# Editing a nanobody against a MarR family protein

The target was a MarR family protein from Hyphomicrobiales, possibly a single domain of it. Its site combined helices and loops, with several acidic side chains and a C-terminal tryptophan.

Target sequence: MRLLHFMLKTDAWRDLSANARAGYIEIASRYSGRNNGSISYSVREMAEALHVSKQTAMRLLAELQEHGFIVQTKKGAFSVKTERHASEWRLTEYPCDKTGALASKDFTRW

Starting nanobody (VHH): EVQLVESGGGLVQAGGSLGLSCSASGLDSKYYRFGWYRQAPGKQREFVARIGRNNYTAYADTVKGRFTISRDNAKNTVYLQMNSLKPEDTAVYYCSSKRLLEPPYWGQGTLVTVSS

Here is the predicted structure of the unmutated complex.
């Protein structure tokens, strides 16, 4: 996994809470180079990885979205009739592998 | 309708201090990044200070150590404490608010004059 030095210098990154930065690293560690836009990461997985409550993990995912680092591309779901699936994410620092769109880098316009 | 209203400007002697306020209405300040900008006569508007949603602060080099930005979300208000004022700090000071993917909002400005 690589973090762009440019991204780490932005005010958006510097305004992230420590746990939100760790949460970004958790999601970005699943980027394969070919799966941006379909990176799976659930609230439960984040809560476990960061040793926080599910409520806190939800807040961290919202914080990352509101600072422009990730975009939800698929809502997570659970039901008796369908299998549980995690939310899917696009990292804005990279092009989208699902659509071919260029990196939006929304954090630069934060 | 969003409104940002600056107050606290005035005339002050060099070496003095002045506190500016920016009262926001029509928005919930906790979702916004805020900034102070200034414009001297005949010059371009320049960045002074910025405060993020999680209180990260950034300052222009010319004001570091002298100015402090802060916020009180319960009062929907942003502050700029200006110490050790210099004549070159004379300008109209503008408050600005910004949220991801929205254009910024601007106040009408408050004049600060620093006399020698």
């Amino acid at each position: 996994m690589r973090l762009l030095h440019f991204m780490l210098k932005t005010d958006a990154w510097r305004d992230l809470s420590a746990n939100a930065r760790a949460g970004y690293i958790e999601i970005a560690s699943r980027y394969s180079g070919r799966n941006n836009g379909s990176i799976s990461y659930s609230v439960r997985e984040m809560a476990e990885a960061l040793h926080v409550s599910k409520q806190t993990a939800m807040r961290l995912l919202a914080e990352l979205q509101e600072h422009g680092f990730i975009v939800q591309t698929k809502k997570g779901a659970f039901s008796v009739k369908t299998e549980r699936h995690a939310s899917e994410w696009r990292l804005t620092e990279y092009p989208c592998d699902k659509t071919g769109a260029l990196a939006s880098k929304d954090f630069t316009r934060w | 309708e969003v409104q940002l209203v600056e107050s606290g400007g005035g005339l002050v002697q060099a070496g003095g201090s002045l506190g500016l306020s920016c009262s926001a209405s029509g928005l919930d300040s906790k979702y916004y990044r805020f900034g102070w900008y200034r414009q001297a006569p005949g010059k371009q508007r320049e960045f002074v200070a910025r405060i993020g949603r999680n209180n990260y602060t950034a300052y222009a080099d010319t004001v570091k150590g002298r100015f402090t930005i802060s916020r009180d979300n319960a009062k929907n208000t942003v502050y700029l404490q200006m110490n050790s004022l210099k004549p070159e700090d004379t300008a109209v000071y503008y408050c600005s608010s910004k949220r991801l993917l929205e254009p910024p909002y601007w106040g009408q400005g408050t004049l600060v004059t620093v006399s020698s």

Numbering runs sequentially along each chain, without an antibody scheme. Every structure and every effect on binding here was computed, and none was measured.

In the starting model, the binder's CDR2 gathered around target D15 and reached D11, R14, E63 and E66. CDR1 met target W110, while CDR3 lay against target E66, G68, D106, R109 and W110. Each variant was built on, and compared with, the best design so far, called the template.

## CDR2 and the neighbouring CDR1

The first edit was R53->I. Binder R53 formed a salt bridge with target E66 and a backbone hydrogen bond to target D15. With this edit, the binder's predicted hold tightened, and the variant became the template. I53 kept the backbone bond and packed against target E66 and H67. E66 also gained a salt bridge with binder R99 and a hydrogen bond with the backbone of binder L100. Isoleucine probably added useful nonpolar packing while CDR3 took over the charge pairing.

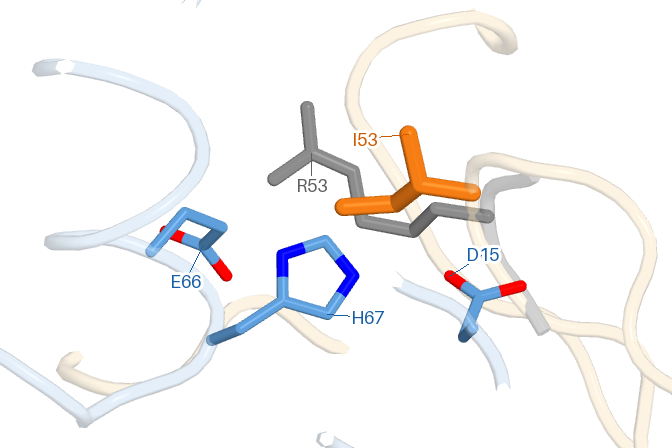
R53->I beside target D15, E66 and H67, with the old side chain gray, the new one orange and target residues blue. Dashes in these pictures mark polar contacts in a single prediction; the description keeps to bonds found in a majority of the models.

Next came R33->Y in CDR1, where arginine rested on target W110 and hydrogen-bonded to its backbone. Predicted affinity worsened sharply. Tyrosine still touched W110 but bonded to the backbone of target R109, and binder I53 lost its packing on target E66. The broad, rigid ring may have fitted this space poorly.

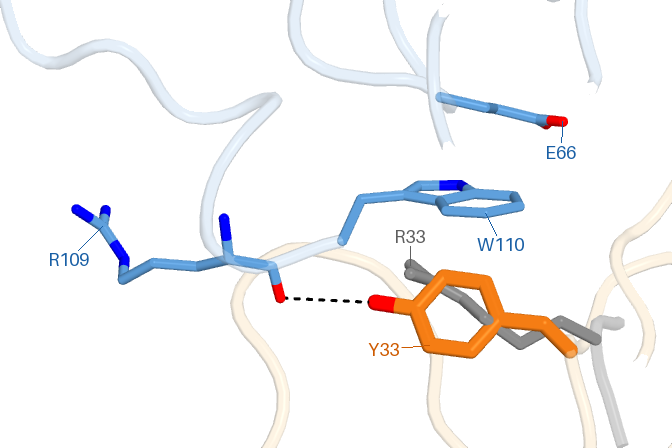
R33->Y with target E66, R109 and W110.

G52->M added a side chain where the binder only grazed target D15 and W110. The change greatly decreased predicted affinity. No reliable bound arrangement emerged, so there were no new contacts to interpret. Possibly methionine lacked room among the side chains surrounding it in this template.

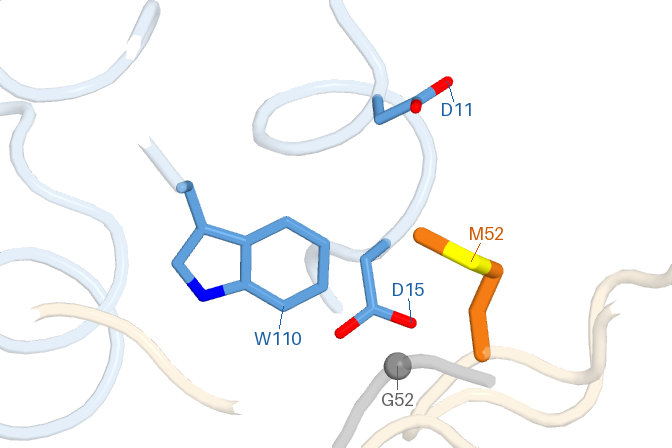
G52->M with target D11, D15 and W110.

K30->P + A58->S changed a CDR1 lysine with no lasting target contact and a CDR2 alanine that brushed target D11. Judged against the template, the modelled hold was firmer, and both edits were carried forward. S58 hydrogen-bonded to D11, while P30 made no steady contact. Binder Y31 settled against target E66 and binder L100 against target G68, although E66 lost its packing with binder I53 and R99 and its bond to the L100 backbone. The new hydroxyl, a stiffer CDR1 or both could have helped.

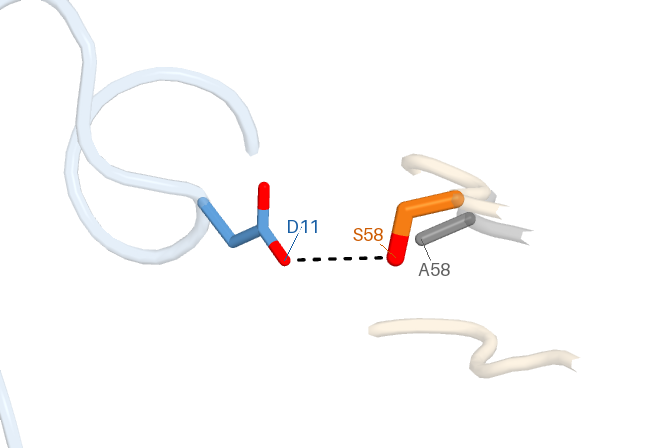
A58->S with target D11.

R50->Y + R99->K replaced salt-bridging arginines, R50 paired with target D11 and R99 with target E66. With these edits, the predicted hold loosened greatly. Y50 packed against D11 and hydrogen-bonded to it, binder S58 lost its own bond there, and K99 scarcely reached E66. A ring crowding D11 or weaker pairing with E66 might explain the loss, but neither edit was tested alone.

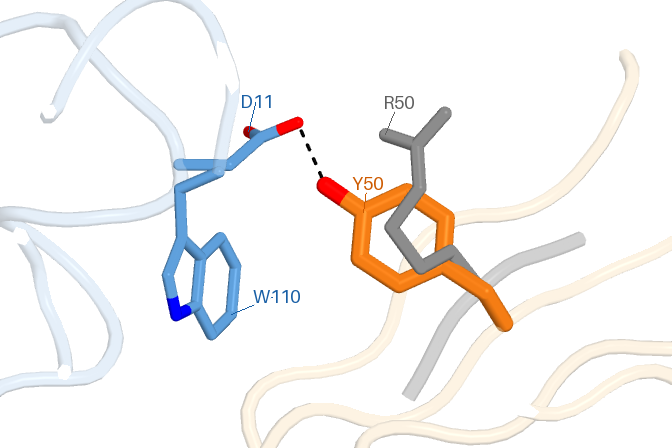
R50->Y with target D11 and W110.

Y56->R replaced a tyrosine that lay across target D11, R14 and D15 and hydrogen-bonded to R14. Computed affinity fell steeply. Arginine kept the packing on R14 and D15 and the backbone bond to D15, but lost the D11 contact and the bond to R14. Despite the nearby acids, this patch seemed to prefer a neutral ring, perhaps because R14 repelled another positive charge.

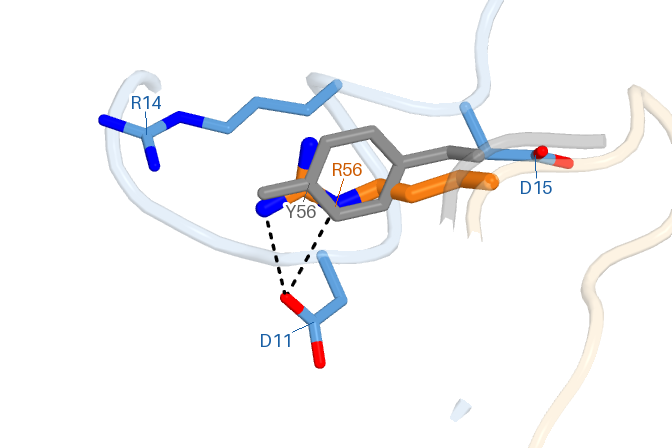
Y56->R with target D11, R14 and D15.

## Around target D106 and E66

L101->M altered a CDR3 leucine that leaned on target D106. The change left predicted affinity about the same, and the template kept leucine. Methionine only skimmed D106, suggesting that close packing here contributed little.

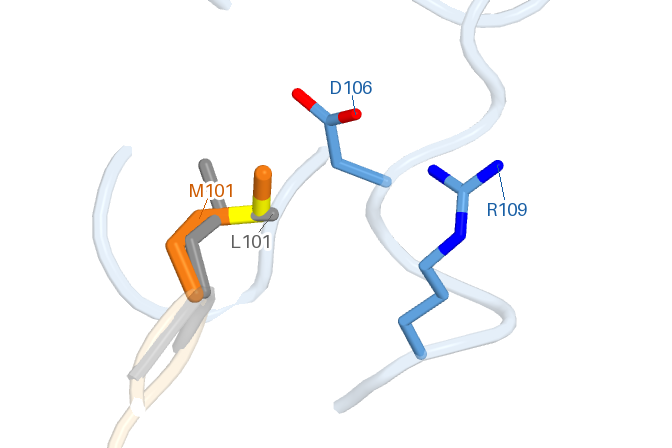
L101->M with target D106 and R109.

Y31->K exchanged the CDR1 ring resting on target E66 for a positive side chain. Compared with the template, the modelled hold was looser. Lysine hardly touched E66 and formed no salt bridge, though binder R99 gained packing there. The ring's broad surface was probably worth more than an opposite charge on a flexible chain.

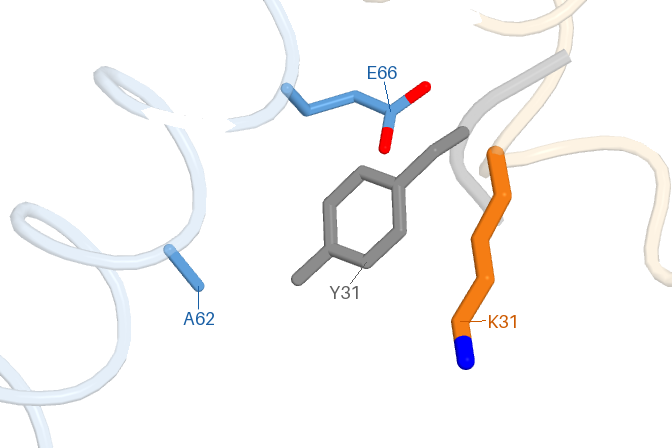
Y31->K with target A62 and E66.

Y31->K + L100->F repeated that edit and enlarged the leucine seated among target E66, G68, D106 and W110. With this pair, the predicted hold loosened greatly. K31 again made little contact, while F100 kept leucine's partners and added a backbone hydrogen bond to E66. Since the loss exceeded that of Y31->K alone, phenylalanine probably did further harm in this combination, though its contacts did not show why.

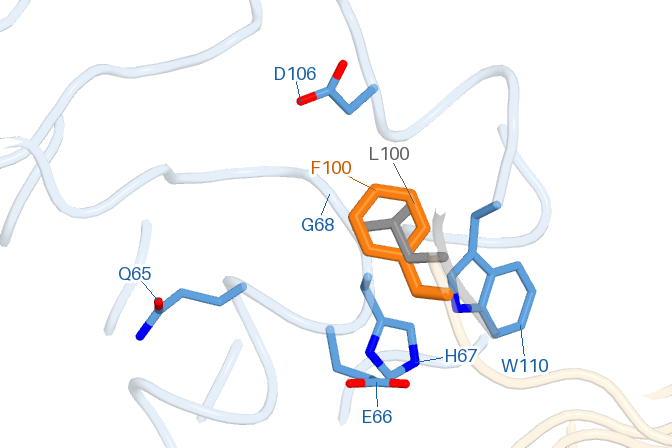
L100->F with target Q65, E66, H67, G68, D106 and W110.

## The CDR2 turn at target D15

I53->L rearranged a side chain that packed against target H67 and W110. Predicted affinity was maintained, and I53 stayed. Leucine lost W110 but kept H67 and the backbone bond to target D15, which apparently sufficed.

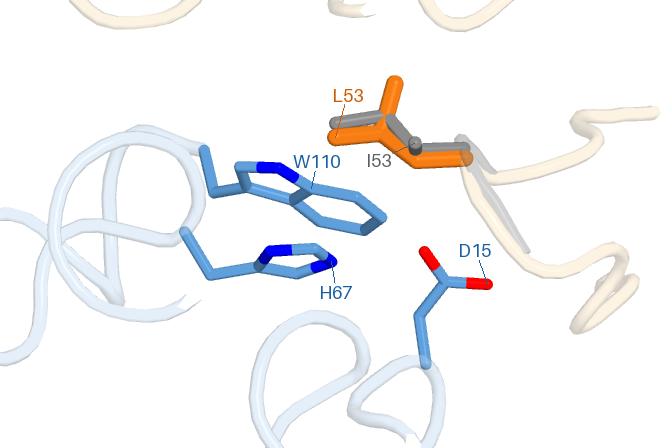
I53->L with target D15, H67 and W110.

I53->V + N55->G shortened the same isoleucine and removed the side chain of an asparagine whose backbone bonded to target D15. Together they did not appreciably alter expected affinity, and neither was kept. Both positions retained their backbone bonds, and V53 touched target H67 but not W110. Elsewhere, binder Y31 reached target A62, binder L100 reached target H67, and binder K98 bonded to the backbone of target R109. These gains may have offset small losses.

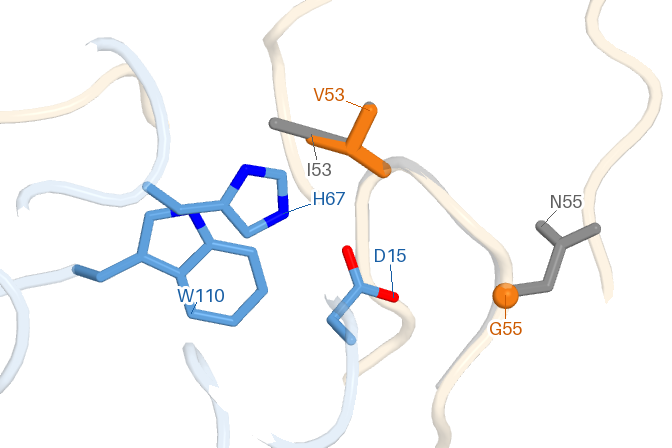
I53->V + N55->G with target D15, H67 and W110.

N55->H + L100->V changed that asparagine again and trimmed the leucine touching target E66, G68, D106 and W110. Against the template, the predicted hold was neither firmer nor looser, so the template stood. H55 preserved the backbone bond to target D15. V100 kept only E66 and W110, and binder K98 again bonded to the target R109 backbone. Position 55 seemed to work through its main chain, and a smaller aliphatic residue appeared adequate at 100.

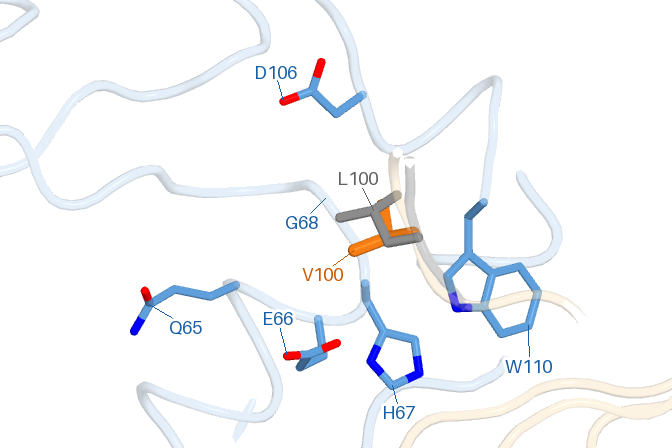
L100->V with target Q65, E66, H67, G68, D106 and W110.

N54->G removed a side chain that packed against target D15 and hydrogen-bonded to both its backbone and target E63. Computed affinity worsened. Glycine retained only its own backbone bond to D15, and binder S58 lost its bond to target D11. Unlike its neighbour, N54 probably relied on its amide, which linked separate stretches of the target.

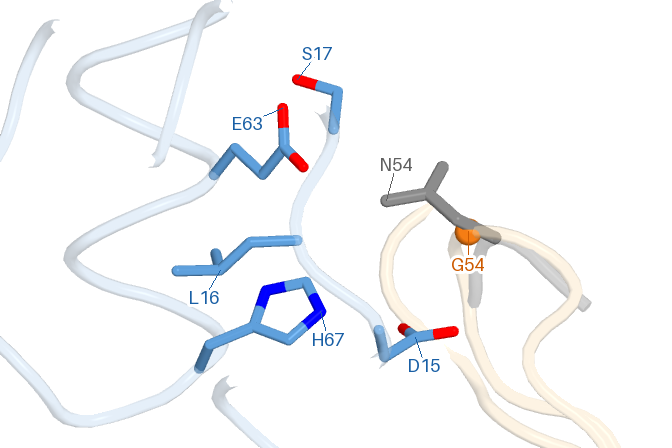
N54->G with target D15, L16, S17, E63 and H67.

## From target D11 to the C terminus

R50->G removed the binder arginine that formed a salt bridge with target D11. The change left predicted affinity essentially unaltered and was not adopted. G50 had no stable target contact, and binder S58 also let go of D11. These polar contacts apparently brought little net benefit, perhaps because water competed for them. Losing this bridge was therefore unlikely to explain the R50->Y + R99->K result by itself.

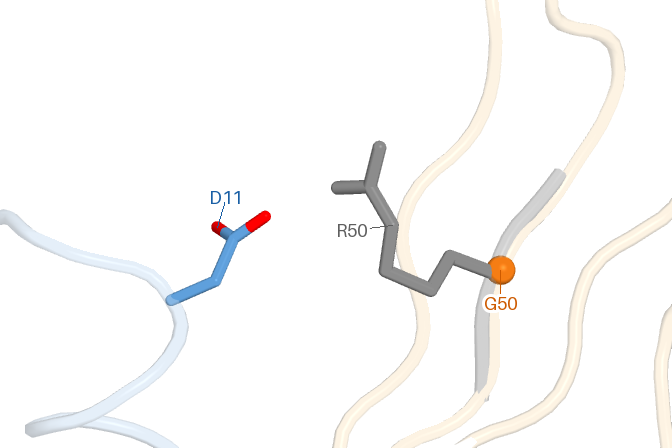
R50->G with target D11.

R50->L + K98->R replaced the same arginine along with a lysine in glancing contact with target R109. The modelled hold was about as firm as the template's, and neither edit was retained. L50 barely reached target D11, which traded its hydrogen bond with binder S58 for one with binder Y56. R98 bonded to the R109 backbone. Again the salt bridge looked dispensable, though the new bonds may have compensated.

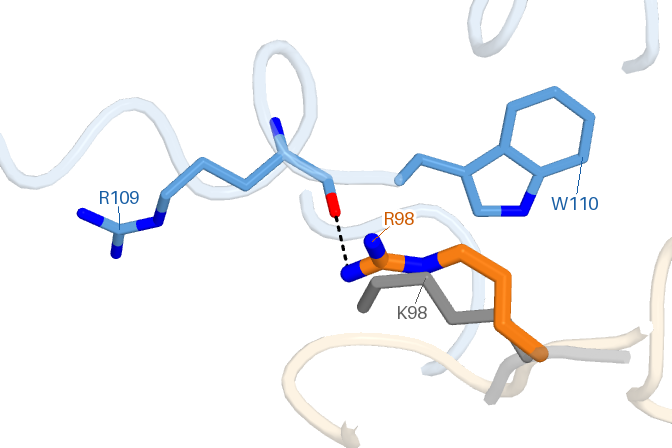
K98->R with target R109 and W110.

L100->Q put a polar amide where leucine contacted target E66, G68, D106 and W110. With this edit, the predicted hold loosened. Glutamine kept E66 and G68 and bonded to the backbone of target Q65, but lost D106 and W110. The valine-containing variant had given up D106 without an overall penalty, so nonpolar contact with W110 was the likelier need.

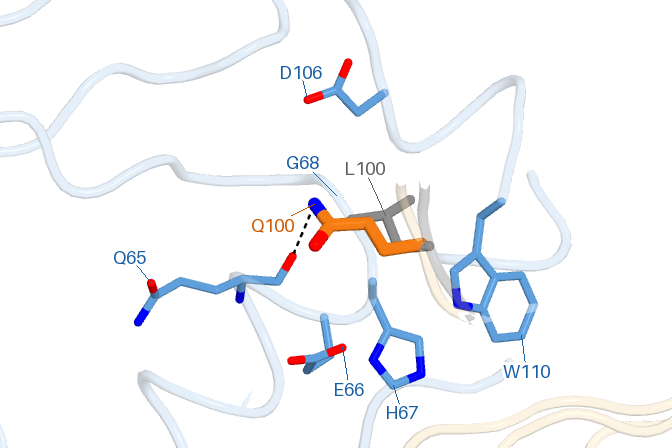
L100->Q with target Q65, E66, H67, G68, D106 and W110.

R33->V shortened the CDR1 residue that lay against target W110 and bonded to its backbone. Predicted affinity improved, and this variant became the template. Valine kept the packing, while binder R50 now packed against W110 and hydrogen-bonded to its backbone. Binder K98 also bonded to the backbone of target R109. A compact side chain probably let its neighbours close in on the target's tail, as arginine and tyrosine had not.

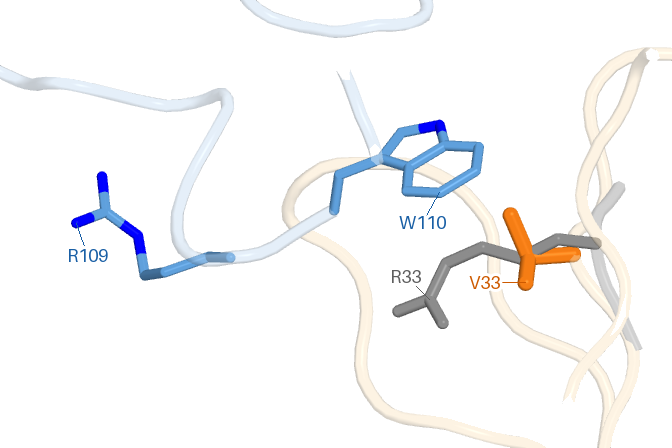
R33->V with target R109 and W110.

On this template, G52->L enlarged the glycine that still lightly touched target D15 and W110. The change greatly decreased computed affinity. The binder could not be placed with confidence, leaving the cause uncertain, but a branched side chain may not have fitted the gap.

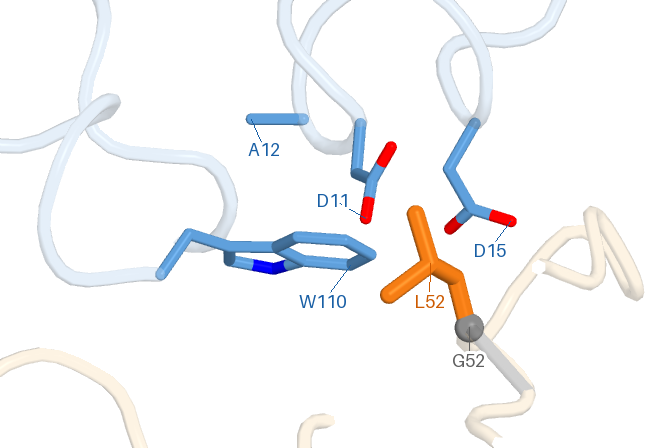
G52->L laid onto the earlier design's pose, with target D11, A12, D15 and W110.

G52->M then revisited that glycine beside target D15 and W110, now with binder V33 present. Judged against the template, the predicted hold was neither firmer nor looser, and glycine stayed. Methionine packed against target D11, A12, D15 and W110. Binder R50 lost its W110 contacts, while binder K98 gained packing there. The same edit had been very costly alongside R33, so V33 plausibly made room for flexible methionine, though not for branched leucine.

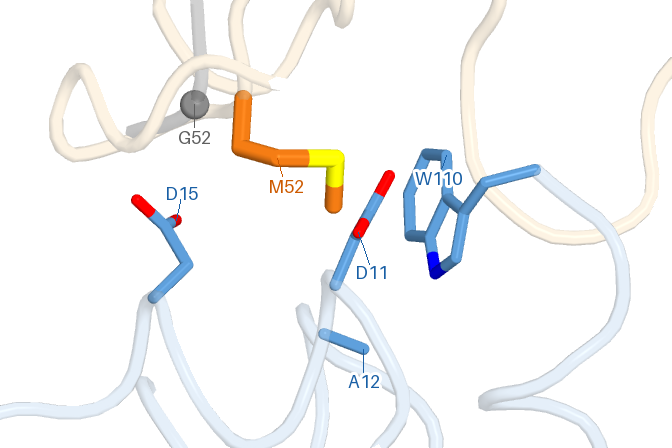
G52->M with target D11, A12, D15 and W110.

## The whole interface

The best design carried K30->P + R33->V + R53->I + A58->S. It was predicted to bind far better than the starting nanobody, with a confidently modelled interface.

Final sequence: EVQLVESGGGLVQAGGSLGLSCSASGLDSPYYVFGWYRQAPGKQREFVARIGINNYTSYADTVKGRFTISRDNAKNTVYLQMNSLKPEDTAVYYCSSKRLLEPPYWGQGTLVTVSS

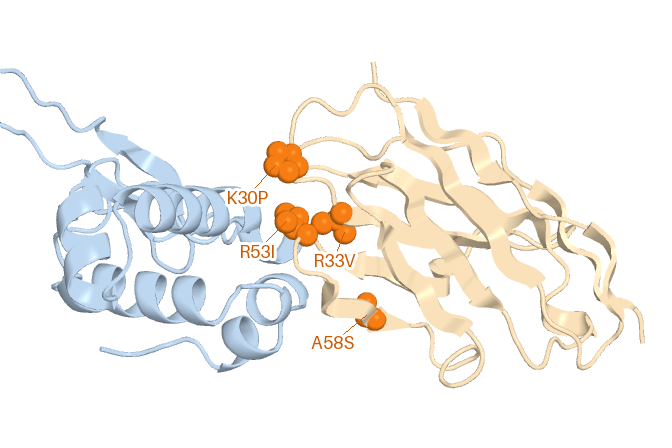
The final complex, with the target pale blue, the binder pale orange and side chains that differ from the start as orange spheres.

The predictions favored a CDR2 whose backbone at positions 53 to 56 hydrogen-bonded to target D15. They preferred an aliphatic residue at 53 against target H67, an amide at 54 reaching target E63, and tyrosine at 56 across target D11, R14 and D15. Serine at binder 58 and proline at 30 were favored as a pair.

Against target W110, the predictions favored modest aliphatic side chains at binder 33 and 100. Target E66 was best served by a ring at binder 31, with binder R99 supplying a salt bridge whose separate value went untested. Binder positions 50, 55, 98 and 101 tolerated some change.

The edits to avoid, by these predictions, were tyrosine at 33, lysine at 31, arginine at 56, glycine at 54, glutamine and probably phenylalanine at 100, and the R50->Y + R99->K pair. Glycine was the safest choice at 52, where methionine was tolerated only once position 33 was small.